# Learning the surface of an epoxide hydrolase-like protein, one mutation at a time

The target is a limonene-1,2-epoxide hydrolase domain-containing protein from Gordoniaceae, and the sequence used may be just one domain of it. Enzymes of the family it is named for use water to open an epoxide ring.

Target sequence: MTSRTPERIVTDFLDALARGDSAAAMADVAENIVYSNVGLPTIRGKRGVAKIFGAMDSASYAGFDYRMINIATDDTVVLTERIDEIRLGRVRIRFWVCGRFEVVDGAIVVWRDYFDFLDCTKATARGLIGVVVPSAVRALPPRRERVVSAVAEPSSKASTE

The binder is a 63-residue miniprotein built mostly from three helices.

Starting design: MIVIAAAAIKVARREIRRLGGNEKDNPEELAILAIRAFPELMPHALNGDHDPIERVLNDDDDD

Predicted starting complex, target first:
Amino acid sequence: MTSRTPERIVTDFLDALARGDSAAAMADVAENIVYSNVGLPTIRGKRGVAKIFGAMDSASYAGFDYRMINIATDDTVVLTERIDEIRLGRVRIRFWVCGRFEVVDGAIVVWRDYFDFLDCTKATARGLIGVVVPSAVRALPPRRERVVSAVAEPSSKASTE
Amino acid sequence: MIVIAAAAIKVARREIRRLGGNEKDNPEELAILAIRAFPELMPHALNGDHDPIERVLNDDDDD
Repeated sequence: MTSRTPERIVTDFLDALARGDSAAAMADVAENIVYSNVGLPTIRGKRGVAKIFGAMDSASYAGFDYRMINIATDDTVVLTERIDEIRLGRVRIRFWVCGRFEVVDGAIVVWRDYFDFLDCTKATARGLIGVVVPSAVRALPPRRERVVSAVAEPSSKASTE
Repeated sequence: MIVIAAAAIKVARREIRRLGGNEKDNPEELAILAIRAFPELMPHALNGDHDPIERVLNDDDDD
């Protein structure tokens, strides 16, 4: 296999961000990327996106992580359902998010995330409380082994939530 | 939310410099400043007022 599928490109990209490797993540980003978060300013162009990821990567007290719940691919479009985590010091903010990626010529040209701001506000409050009361922060789902496992995952713990 | 986190980090860097601190040597204080900034940035997103967030993100890191 000499080229990665769109799904693999997206998961490799998110994994690079989660390990704080913005250089590896940027290797999968197109020059003309459109990075949108519903309700936030759209970031256009690889340079702007690099500033965002670089700021996170350069701050030792900050981090991004995620757990994939569901992933589906339709040609060049990858749809993800995730629980994302933002870490700022001892504060962990965990929220549900759906994202749409579009991959062209091996590079991500669109990343569009959808999340509810009220839910994110509650997640922020839980994260602050969680510094003292850890049970206030919702648990992350277990990491999935990255295989071609859409078939294997339907019987997993995700169905009990 | 990475965008809001990045903005909070940039606010924290600006604030520690305003207080006379060193951005590289004060990670715990930077974390506190970023934690304070993060919830202040959320209402701008909820209200659709993107200019404060965009200005922080586009502010040069070299100051």

Nothing here was measured in a lab: the structures are computed, and each effect was called from how a structure prediction model rated the interface.

In the starting model, the binder covers a largely greasy surface. The first helix runs its small and aliphatic side chains over the target's Ile52, Phe53, Met56 and Phe64, and its Arg13 hydrogen-bonds to the target's Ser58. The second helix lies between the target's Tyr61 at one end and Phe117 at the other, with Phe38 in between, against Leu88, Ile93 and Thr124. The third helix rests on the target loop at Gly39, Leu40 and Pro41. Each step below tests mutations on the best design so far, called the working design.

Step 1. The first step combined I2L and L46F. In the binder's first helix, Ile2 packed against the target's Phe53 and Phe64; in the second, Leu46 packed against Phe117. Probably, the pair leaves the binder holding the target just as tightly, so the prediction gave no reason to change the working design. Leu2 kept Phe64, gave up Phe53 and reached Met56, Ile86 and Trp111, while Phe46 added Phe115 to Phe117. Both swaps exchange one greasy side chain for another, which may be why so little changed.

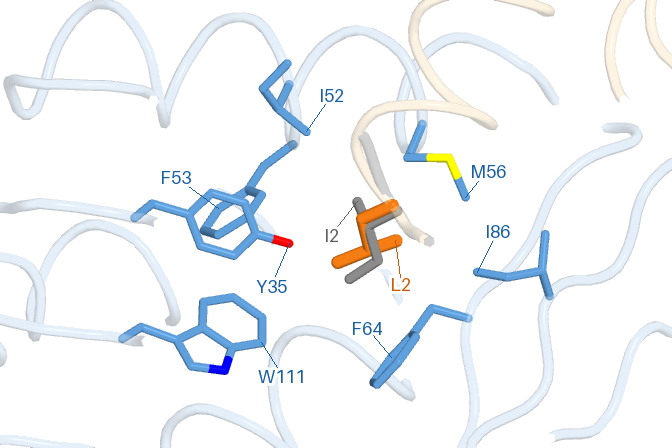
The I2L mutation (old side chain gray, new one orange) among the target's Phe53, Met56, Phe64, Ile86 and Trp111 (blue). Dashes in these pictures mark polar contacts in a single prediction; the description keeps to bonds found in a majority of the models.

Step 2. Next came M1W and A6M, both near the start of the binder. Met1 sat among the target's Phe95, Phe115 and Cys120, and Ala6 lay against Ile52. Predicted call: the pair reduces binding, and by a wide margin. The starting design stayed in place. The model could not settle on a trustworthy placement for either new side chain, so there are no new contacts to read. Both replacements are bulkier than the originals, and crowding is a reasonable suspicion, though the two were not separated.

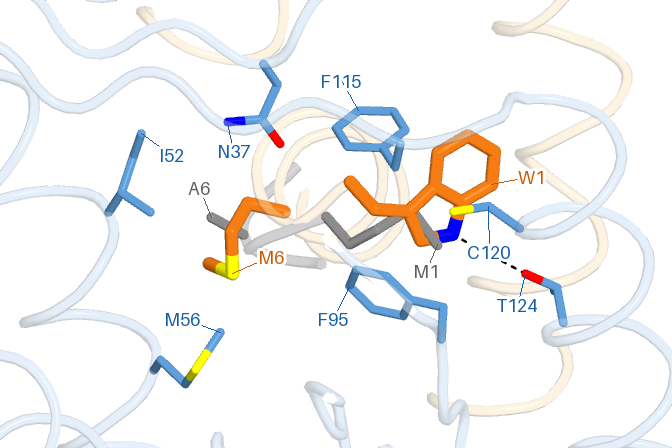
M1W and A6M, shown with the target's Ile52, Met56, Phe95, Phe115 and Cys120.

Step 3. Attention moved to the third helix with H50Q and E54M. His50 hydrogen-bonded to the backbone of the target's Gly39 and packed on Gly39, Leu40 and Pro41, while Glu54 packed on Pro41. Set against the working design, the double mutant was predicted to be equivalent, and it was not carried forward. Gln50 kept the hydrogen bond and the contacts with Leu40 and Pro41, and Met54 added Ile43 to Pro41. Glutamine, like histidine, is polar and can hydrogen-bond, which probably explains the easy exchange at position 50.

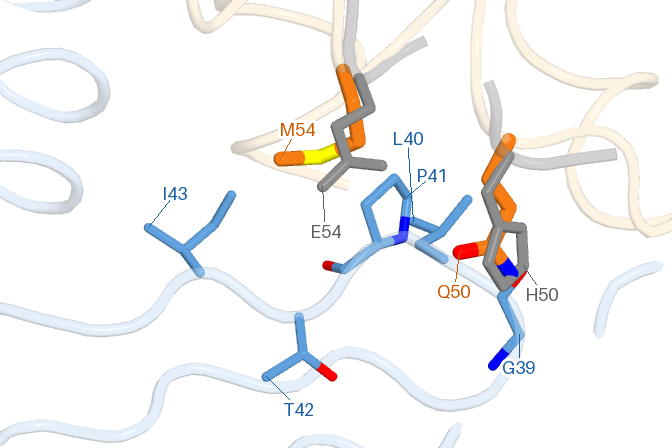
H50Q and E54M beside the target loop at Gly39, Leu40, Pro41 and Ile43.

Step 4. This step paired A34F with E54V. Ala34, in the second helix, packed on the target's Tyr61; Glu54 again rested on Pro41. The double mutant was predicted to engage the target far less strongly than the working design did, so both residues reverted. No reliable pose emerged for either new side chain. Phenylalanine is much larger than alanine, so a lack of room at position 34 is a plausible cause, but E54V was changed at the same time and cannot be cleared by this result alone.

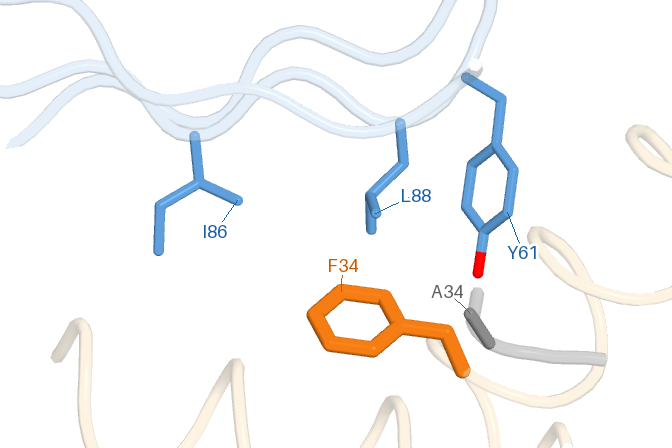
A34F near the target's Tyr61, Ile86 and Leu88.

Step 5. Three mutations went in together at the start of the first helix: M1F, A5Y and A6M. Met1 touched the target's Phe95, Phe115 and Cys120, Ala5 touched Met56 and Ile86, and Ala6 touched Ile52. Bearing all three, the binder was predicted to bind the target much less strongly, and the working design was kept. Once more the model offered no dependable position for the new side chains. All three add bulk along a stretch that lies close to the target, which may be the trouble, though nothing here says which one mattered most.

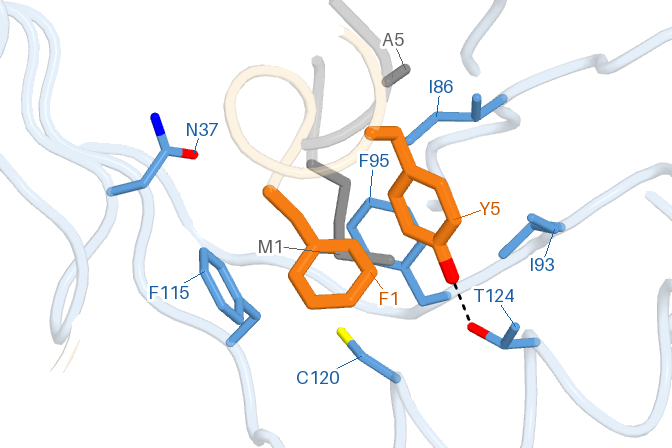
M1F and A5Y, with the target's Ile86, Phe95, Phe115 and Cys120 drawn.

Step 6. The second helix took three mutations: P39K, M42L and L46Q. Pro39 had no steady contact with the target. Met42 packed on Phe117, Cys120 and Thr121, and Leu46 on Phe117 alone. Probably, the trio leaves the binder gripping the target more tightly, so all three were carried forward into a new working design. Lys39 now packed on Leu128, and Leu42 swapped Cys120 for Thr124. Gln46 stayed on Phe117 and gained a hydrogen bond to Thr121. A polar side chain facing a threonine may have helped, but the three mutations share the credit.

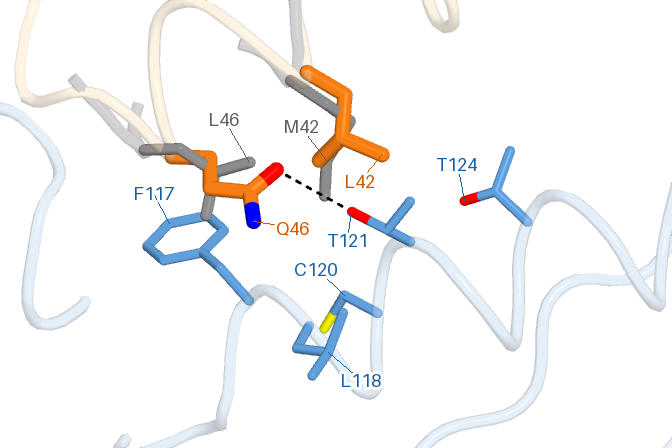
M42L and L46Q beside the target's Phe117, Cys120, Thr121 and Thr124.

Step 7. On this new background came A31I and L57Q. Ala31, in the second helix, packed on the target's Tyr61, and Leu57, in the third, packed on Ile52. Predicted call: the pair reduces binding. Neither was kept. Ile31 still packed on Tyr61, but Gln57 made only glancing contact with Ile52, and Leu42 lost Thr124. Arg13 gained a hydrogen bond to the backbone of Ser58, which did not rescue the prediction. A polar glutamine is a poorer partner for isoleucine than leucine is, a likely part of the loss.

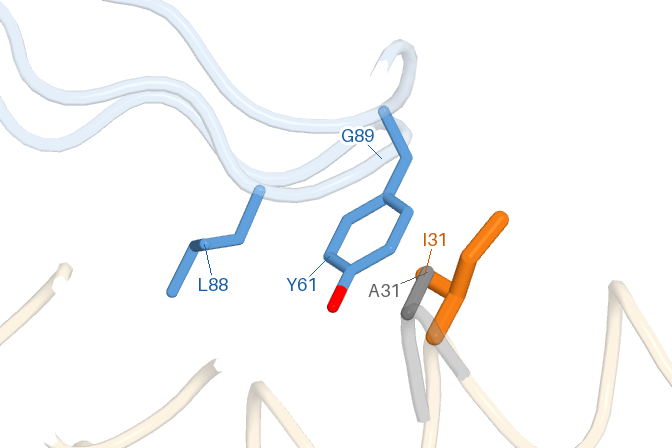
A31I facing the target's Tyr61, Leu88 and Gly89.

Step 8. The next set was M1F, I2L and A31K. Met1 met the target's Phe95, Phe115 and Cys120, Ile2 met Phe53 and Phe64, and Ala31 met Tyr61. Compared with the working design, this version was predicted to be far worse, and it was dropped. Yet the contacts look respectable: Phe1 held all three of Met1's partners, Leu2 touched Met56, Phe64 and Ile86, and Lys31 stayed on Tyr61. Only Ala5 lost a partner, Ile86. These contacts do not explain so large a fall.

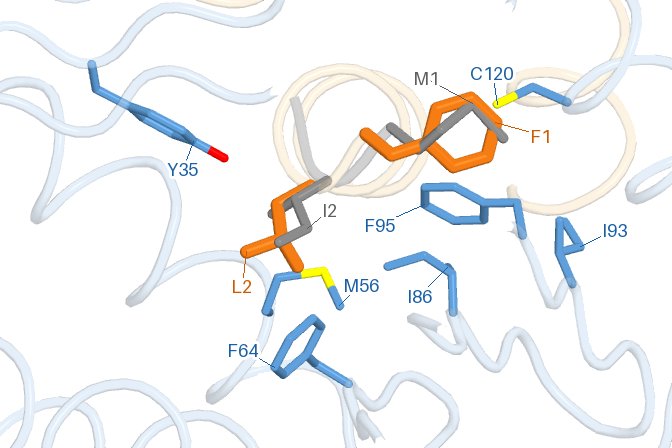
M1F and I2L among the target's Met56, Phe64, Ile86, Phe95 and Cys120.

Step 9. Two quiet positions were changed here: E28D, at the start of the second helix, and D63N, at the very end of the chain. Neither Glu28 nor Asp63 had any steady contact with the target. The variant was predicted to engage the target as strongly as the working design did, so nothing was carried over. Asp28 and Asn63 made no steady contact either. The simplest inference is that small changes in side chains away from the interface have little to act on.

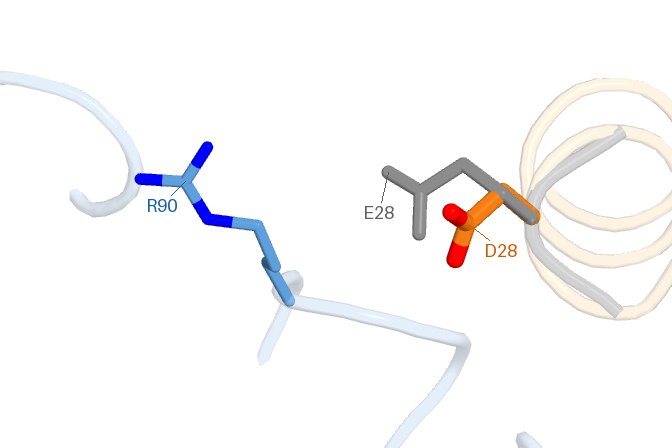
E28D, with the target's Arg90 drawn for reference.

Step 10. Three second-helix positions changed at once: L30S, A34V and Q46E. Leu30 and Ala34 both packed on the target's Tyr61, while Gln46 packed on Phe117 and hydrogen-bonded to Thr121. Bearing these substitutions, the binder was predicted to hold the target with unchanged strength, and the working design stood. Ser30 kept Tyr61, Val34 added Leu88, and Glu46 preserved both of glutamine's interactions. Elsewhere, Glu23 formed a hydrogen bond to Tyr61, Ile9 reached Ala55, Arg13 bonded to the backbone of Ser58, and Ala5 let go of Ile86. Glutamate is close to glutamine in size and can also hydrogen-bond, which fits its smooth replacement.

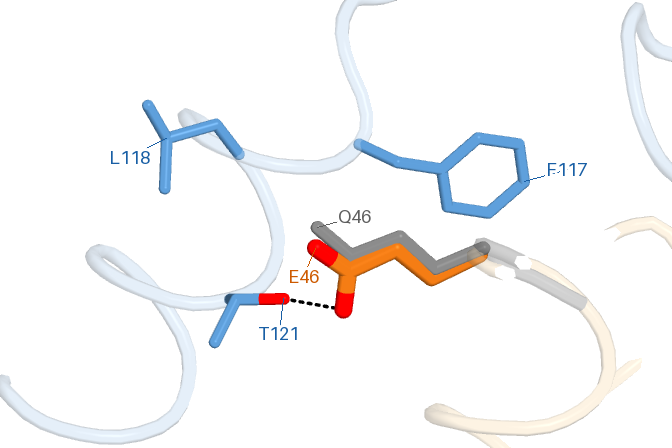
Q46E near the target's Phe117, Leu118 and Thr121, from the variant that also carries L30S and A34V.

Step 11. Here Q46E returned with a different partner, K39R. Lys39 packed on the target's Leu128; Gln46 had its Phe117 contact and its hydrogen bond to Thr121. Probably, this pair leaves the binder holding on just as tightly, and neither mutation was adopted. Arg39 stayed on Leu128, and Glu46 repeated the glutamine's contacts. Lysine and arginine are both long and positively charged, so their similar behavior is unsurprising.

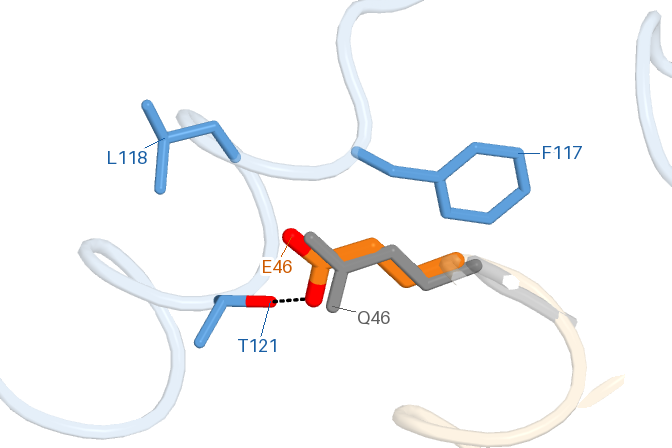
Q46E with the target's Phe117, Leu118 and Thr121, from the variant that also carries K39R.

Step 12. This step joined A31W, A45S and E54Y. Ala31 packed on the target's Tyr61, Ala45 on Leu40 and Phe117, and Glu54 on Pro41. Predicted call: the set reduces binding, so the working design stayed put. Trp31 actually spread over Tyr61, Leu88, Gly89 and Arg90, and Tyr54 kept Pro41. Ser45, however, made only light contact with Gly39, Leu40 and Phe117, and Ala5 lost Ile86. Serine's polarity suits that greasy spot less well than alanine, a possible contributor. The wider reach of tryptophan did not make up the difference.

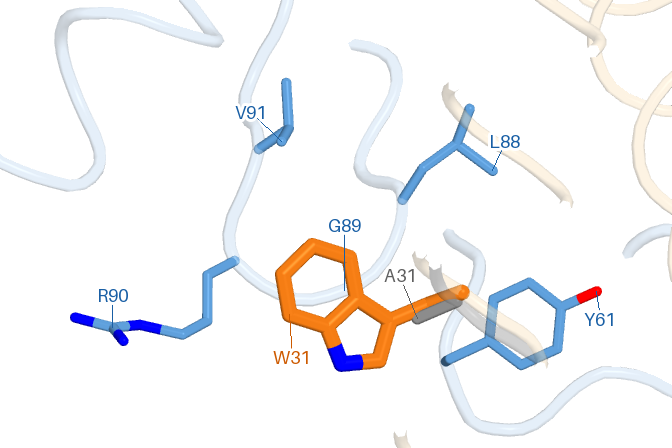
A31W across the target's Tyr61, Leu88, Gly89 and Arg90.

Step 13. Three greasy residues were swapped for other greasy ones: I4F, F38V and I53L. Ile4 packed on the target's Leu40, Phe38 on Leu88, Ile93 and Thr124, and Ile53 only brushed Leu40. Against the working design, the variant was predicted to be far worse, and all three were discarded. Phe4 gained Phe117 and Leu53 packed properly on Leu40, but Val38 lost Ile93 and only grazed Leu88 and Thr124. Valine is much smaller than phenylalanine, so a poorly filled space at position 38 is a likely part of the loss.

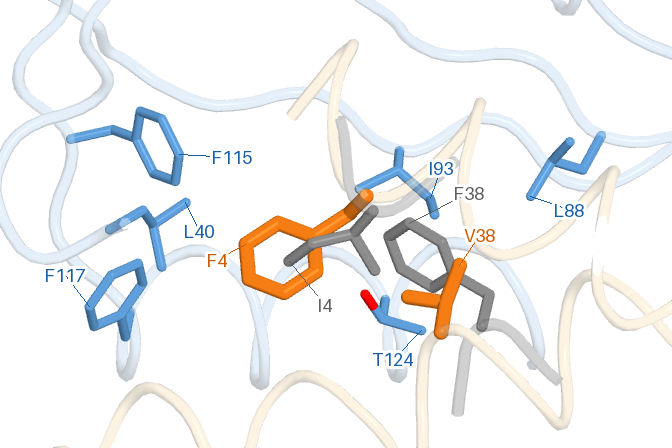
I4F and F38V, with the target's Leu40, Leu88, Ile93, Phe117 and Thr124.

Step 14. The next trio was I4V, Q46N and E54Q. Ile4 packed on the target's Leu40, Gln46 packed on Phe117 and hydrogen-bonded to Thr121, and Glu54 packed on Pro41. The variant was predicted to engage the target as strongly as the working design did, and it was set aside. Val4 kept Leu40 and Gln54 kept Pro41. Asn46 stayed on Phe117 but lost the hydrogen bond, perhaps because its side chain is shorter. That bond therefore looks helpful at most, not essential.

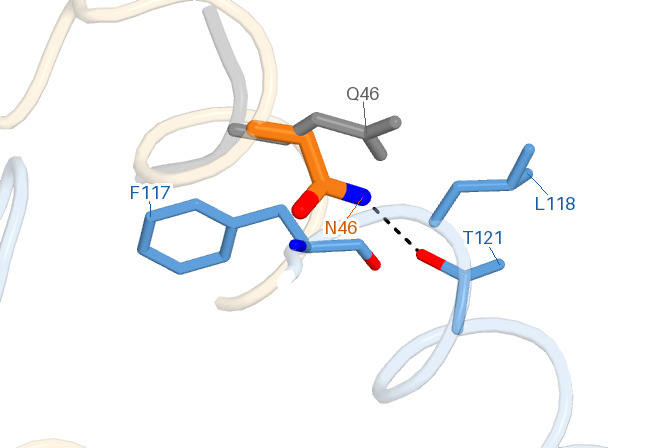
Q46N beside the target's Phe117, Leu118 and Thr121.

Step 15. E28D came back, now alongside E54I. Glu28 had no steady partner on the target, and Glu54 lay on Pro41. Bearing both, the binder was predicted to bind with unchanged strength, and the working design carried on as before. Asp28 remained without a partner and Ile54 remained on Pro41. Val3 picked up Ile43, while His50 lost its packing on Gly39. Proline offers a nonpolar surface, so a greasy side chain at position 54 is probably as acceptable as the glutamate.

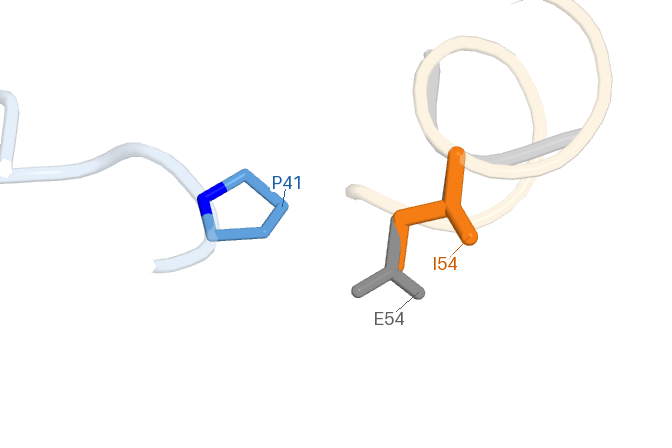
E54I against the target's Pro41.

Step 16. I4L, A12K and E28Q were tried together. Ile4 packed on the target's Leu40, Ala12 barely reached Tyr61, and Glu28 touched nothing steadily. Probably, this set leaves the binder holding the target far less tightly, and it was rejected. On paper the contacts had improved: Leu4 kept Leu40, Lys12 packed on Tyr61, Gln28 brushed Arg90, and Arg13 bonded to the backbone of Ser58. Only Ala5's contact with Ile86 was lost. The contacts leave the size of this drop unexplained.

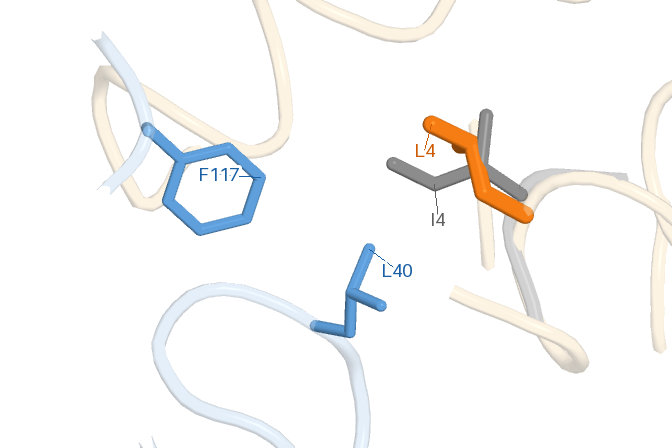
I4L near the target's Leu40 and Phe117.

Step 17. This step paired K10R with L30T. Lys10, in the first helix, had no steady contact with the target, while Leu30 packed on Tyr61. Predicted call: the pair enhances binding, so both mutations joined the working design. Thr30 stayed on Tyr61, and Glu23 gained a hydrogen bond to that same tyrosine, while Ala34 moved off it and Ala5 lost Ile86. Arg10 only skimmed Lys51, and since both are positively charged, that contact is an unlikely source of the gain. The smaller, partly polar threonine may suit the tyrosine, but the pair was never split.

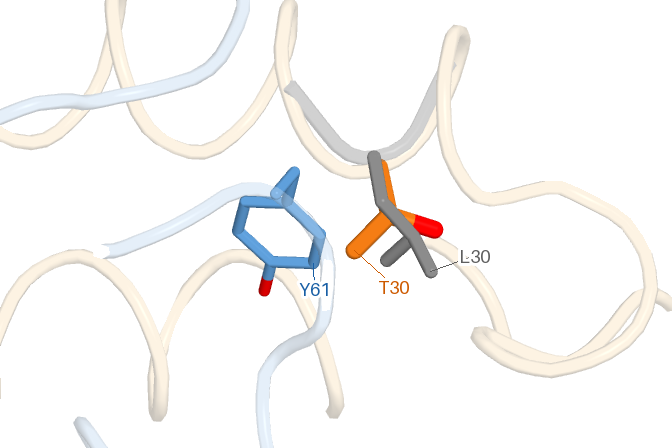
L30T beside the target's Tyr61.

Step 18. V3W, R13L and F38Q followed. Val3 packed on the target's Tyr35, Arg13 hydrogen-bonded to Ser58 and to its backbone, and Phe38 packed on Leu88, Ile93 and Thr124. Compared with the working design, the triple mutant was predicted to be far worse, and it went no further. None of the new side chains had a position the model trusted. The set removed a charged hydrogen-bonding residue and put a polar one in a largely greasy spot, either of which could plausibly hurt, as could the bulk of Trp3.

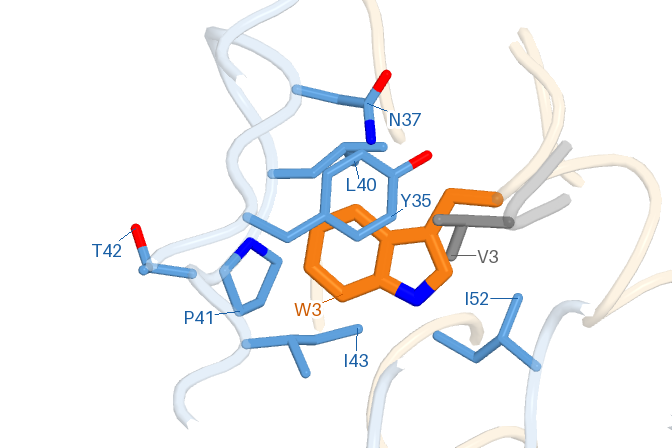
V3W among the target's Tyr35, Leu40, Pro41, Ile43 and Ile52.

Step 19. V3I, R13K and D62A revisited two of those positions more gently. Val3 packed on the target's Tyr35, Arg13 had its hydrogen bonds to Ser58, and Asp62 touched nothing steadily. The variant was predicted to engage the target as strongly as the working design did, so it was not adopted. Ile3 kept Tyr35 and added Ile43. Lys13 barely touched Ser58, Ala62 stayed free, Ile9 reached Ala55, and Ala34 returned to Tyr61. Lysine keeps arginine's positive charge, which may be enough at position 13.

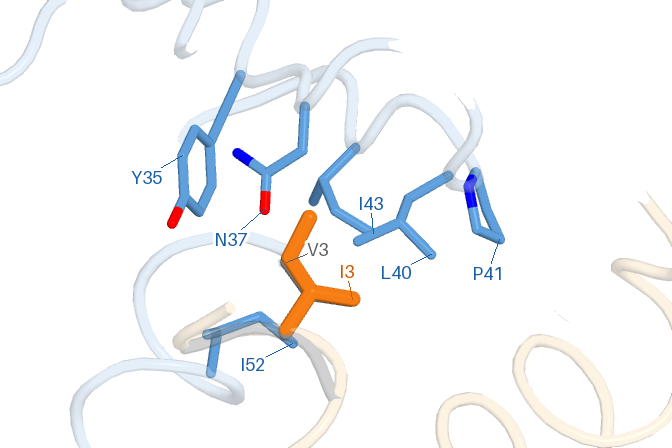
V3I near the target's Tyr35, Leu40, Ile43 and Ile52.

The overall best is therefore the design from step 17. It differs from the start by K10R, L30T, P39K, M42L and L46Q, and is predicted to bind far better than the starting design.

Final design: MIVIAAAAIRVARREIRRLGGNEKDNPEETAILAIRAFKELLPHAQNGDHDPIERVLNDDDDD

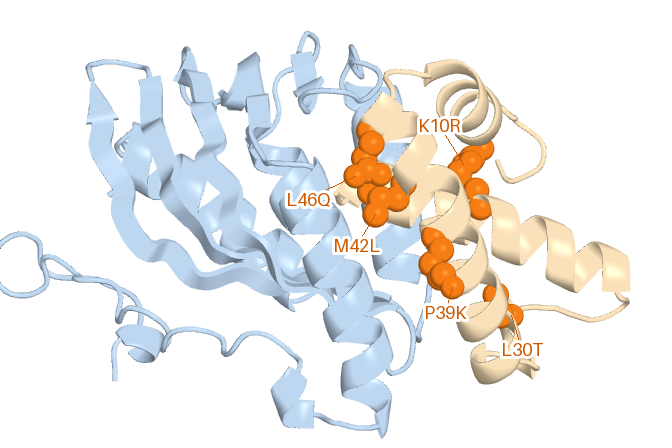
The whole final complex, with the target in pale blue, the binder in pale orange and the side chains that differ from the start as orange spheres.

What does this target want from a binder? The predictions favor a snug, mostly greasy interface with a few polar residues at chosen points. Along the first helix, they favor keeping Met1 and the small alanines at positions 5 and 6 where the helix meets the target's Phe95, Phe115, Met56 and Ile52. Every set that enlarged these residues fell sharply, although none was tested alone. Position 3 accepted isoleucine as well as valine, but tryptophan appeared only in a failing set. Position 4 accepted valine, while phenylalanine and leucine came with large losses that cannot be pinned on them.

In the second helix, Phe38 looks like an anchor against Leu88, Ile93 and Thr124: both sets that replaced it, with valine or glutamine, did far worse. Near Tyr61, a small residue is favored at position 31, since isoleucine, lysine and tryptophan all came with losses. Position 34 tolerated valine, but not, it seems, phenylalanine. Threonine at position 30 came with a gain, and serine with no change. Toward Phe117 and Leu128, a long positive side chain at 39, leucine at 42 and a polar residue at 46 are the favored pattern. Glutamine, glutamate and asparagine were interchangeable at 46.

In the third helix, position 50 wants a side chain that can hydrogen-bond to the backbone of Gly39, and position 54 is forgiving. Leu57 is best left greasy against Ile52.

The broader advice is to avoid added bulk where the helices lie close to the target, and to avoid judging a mutation by how many residues it touches. Several variants gained contacts and were still predicted to bind worse. Because most mutations were tested in groups, these are leanings to test one at a time, and only an experiment can show whether any of these designs binds.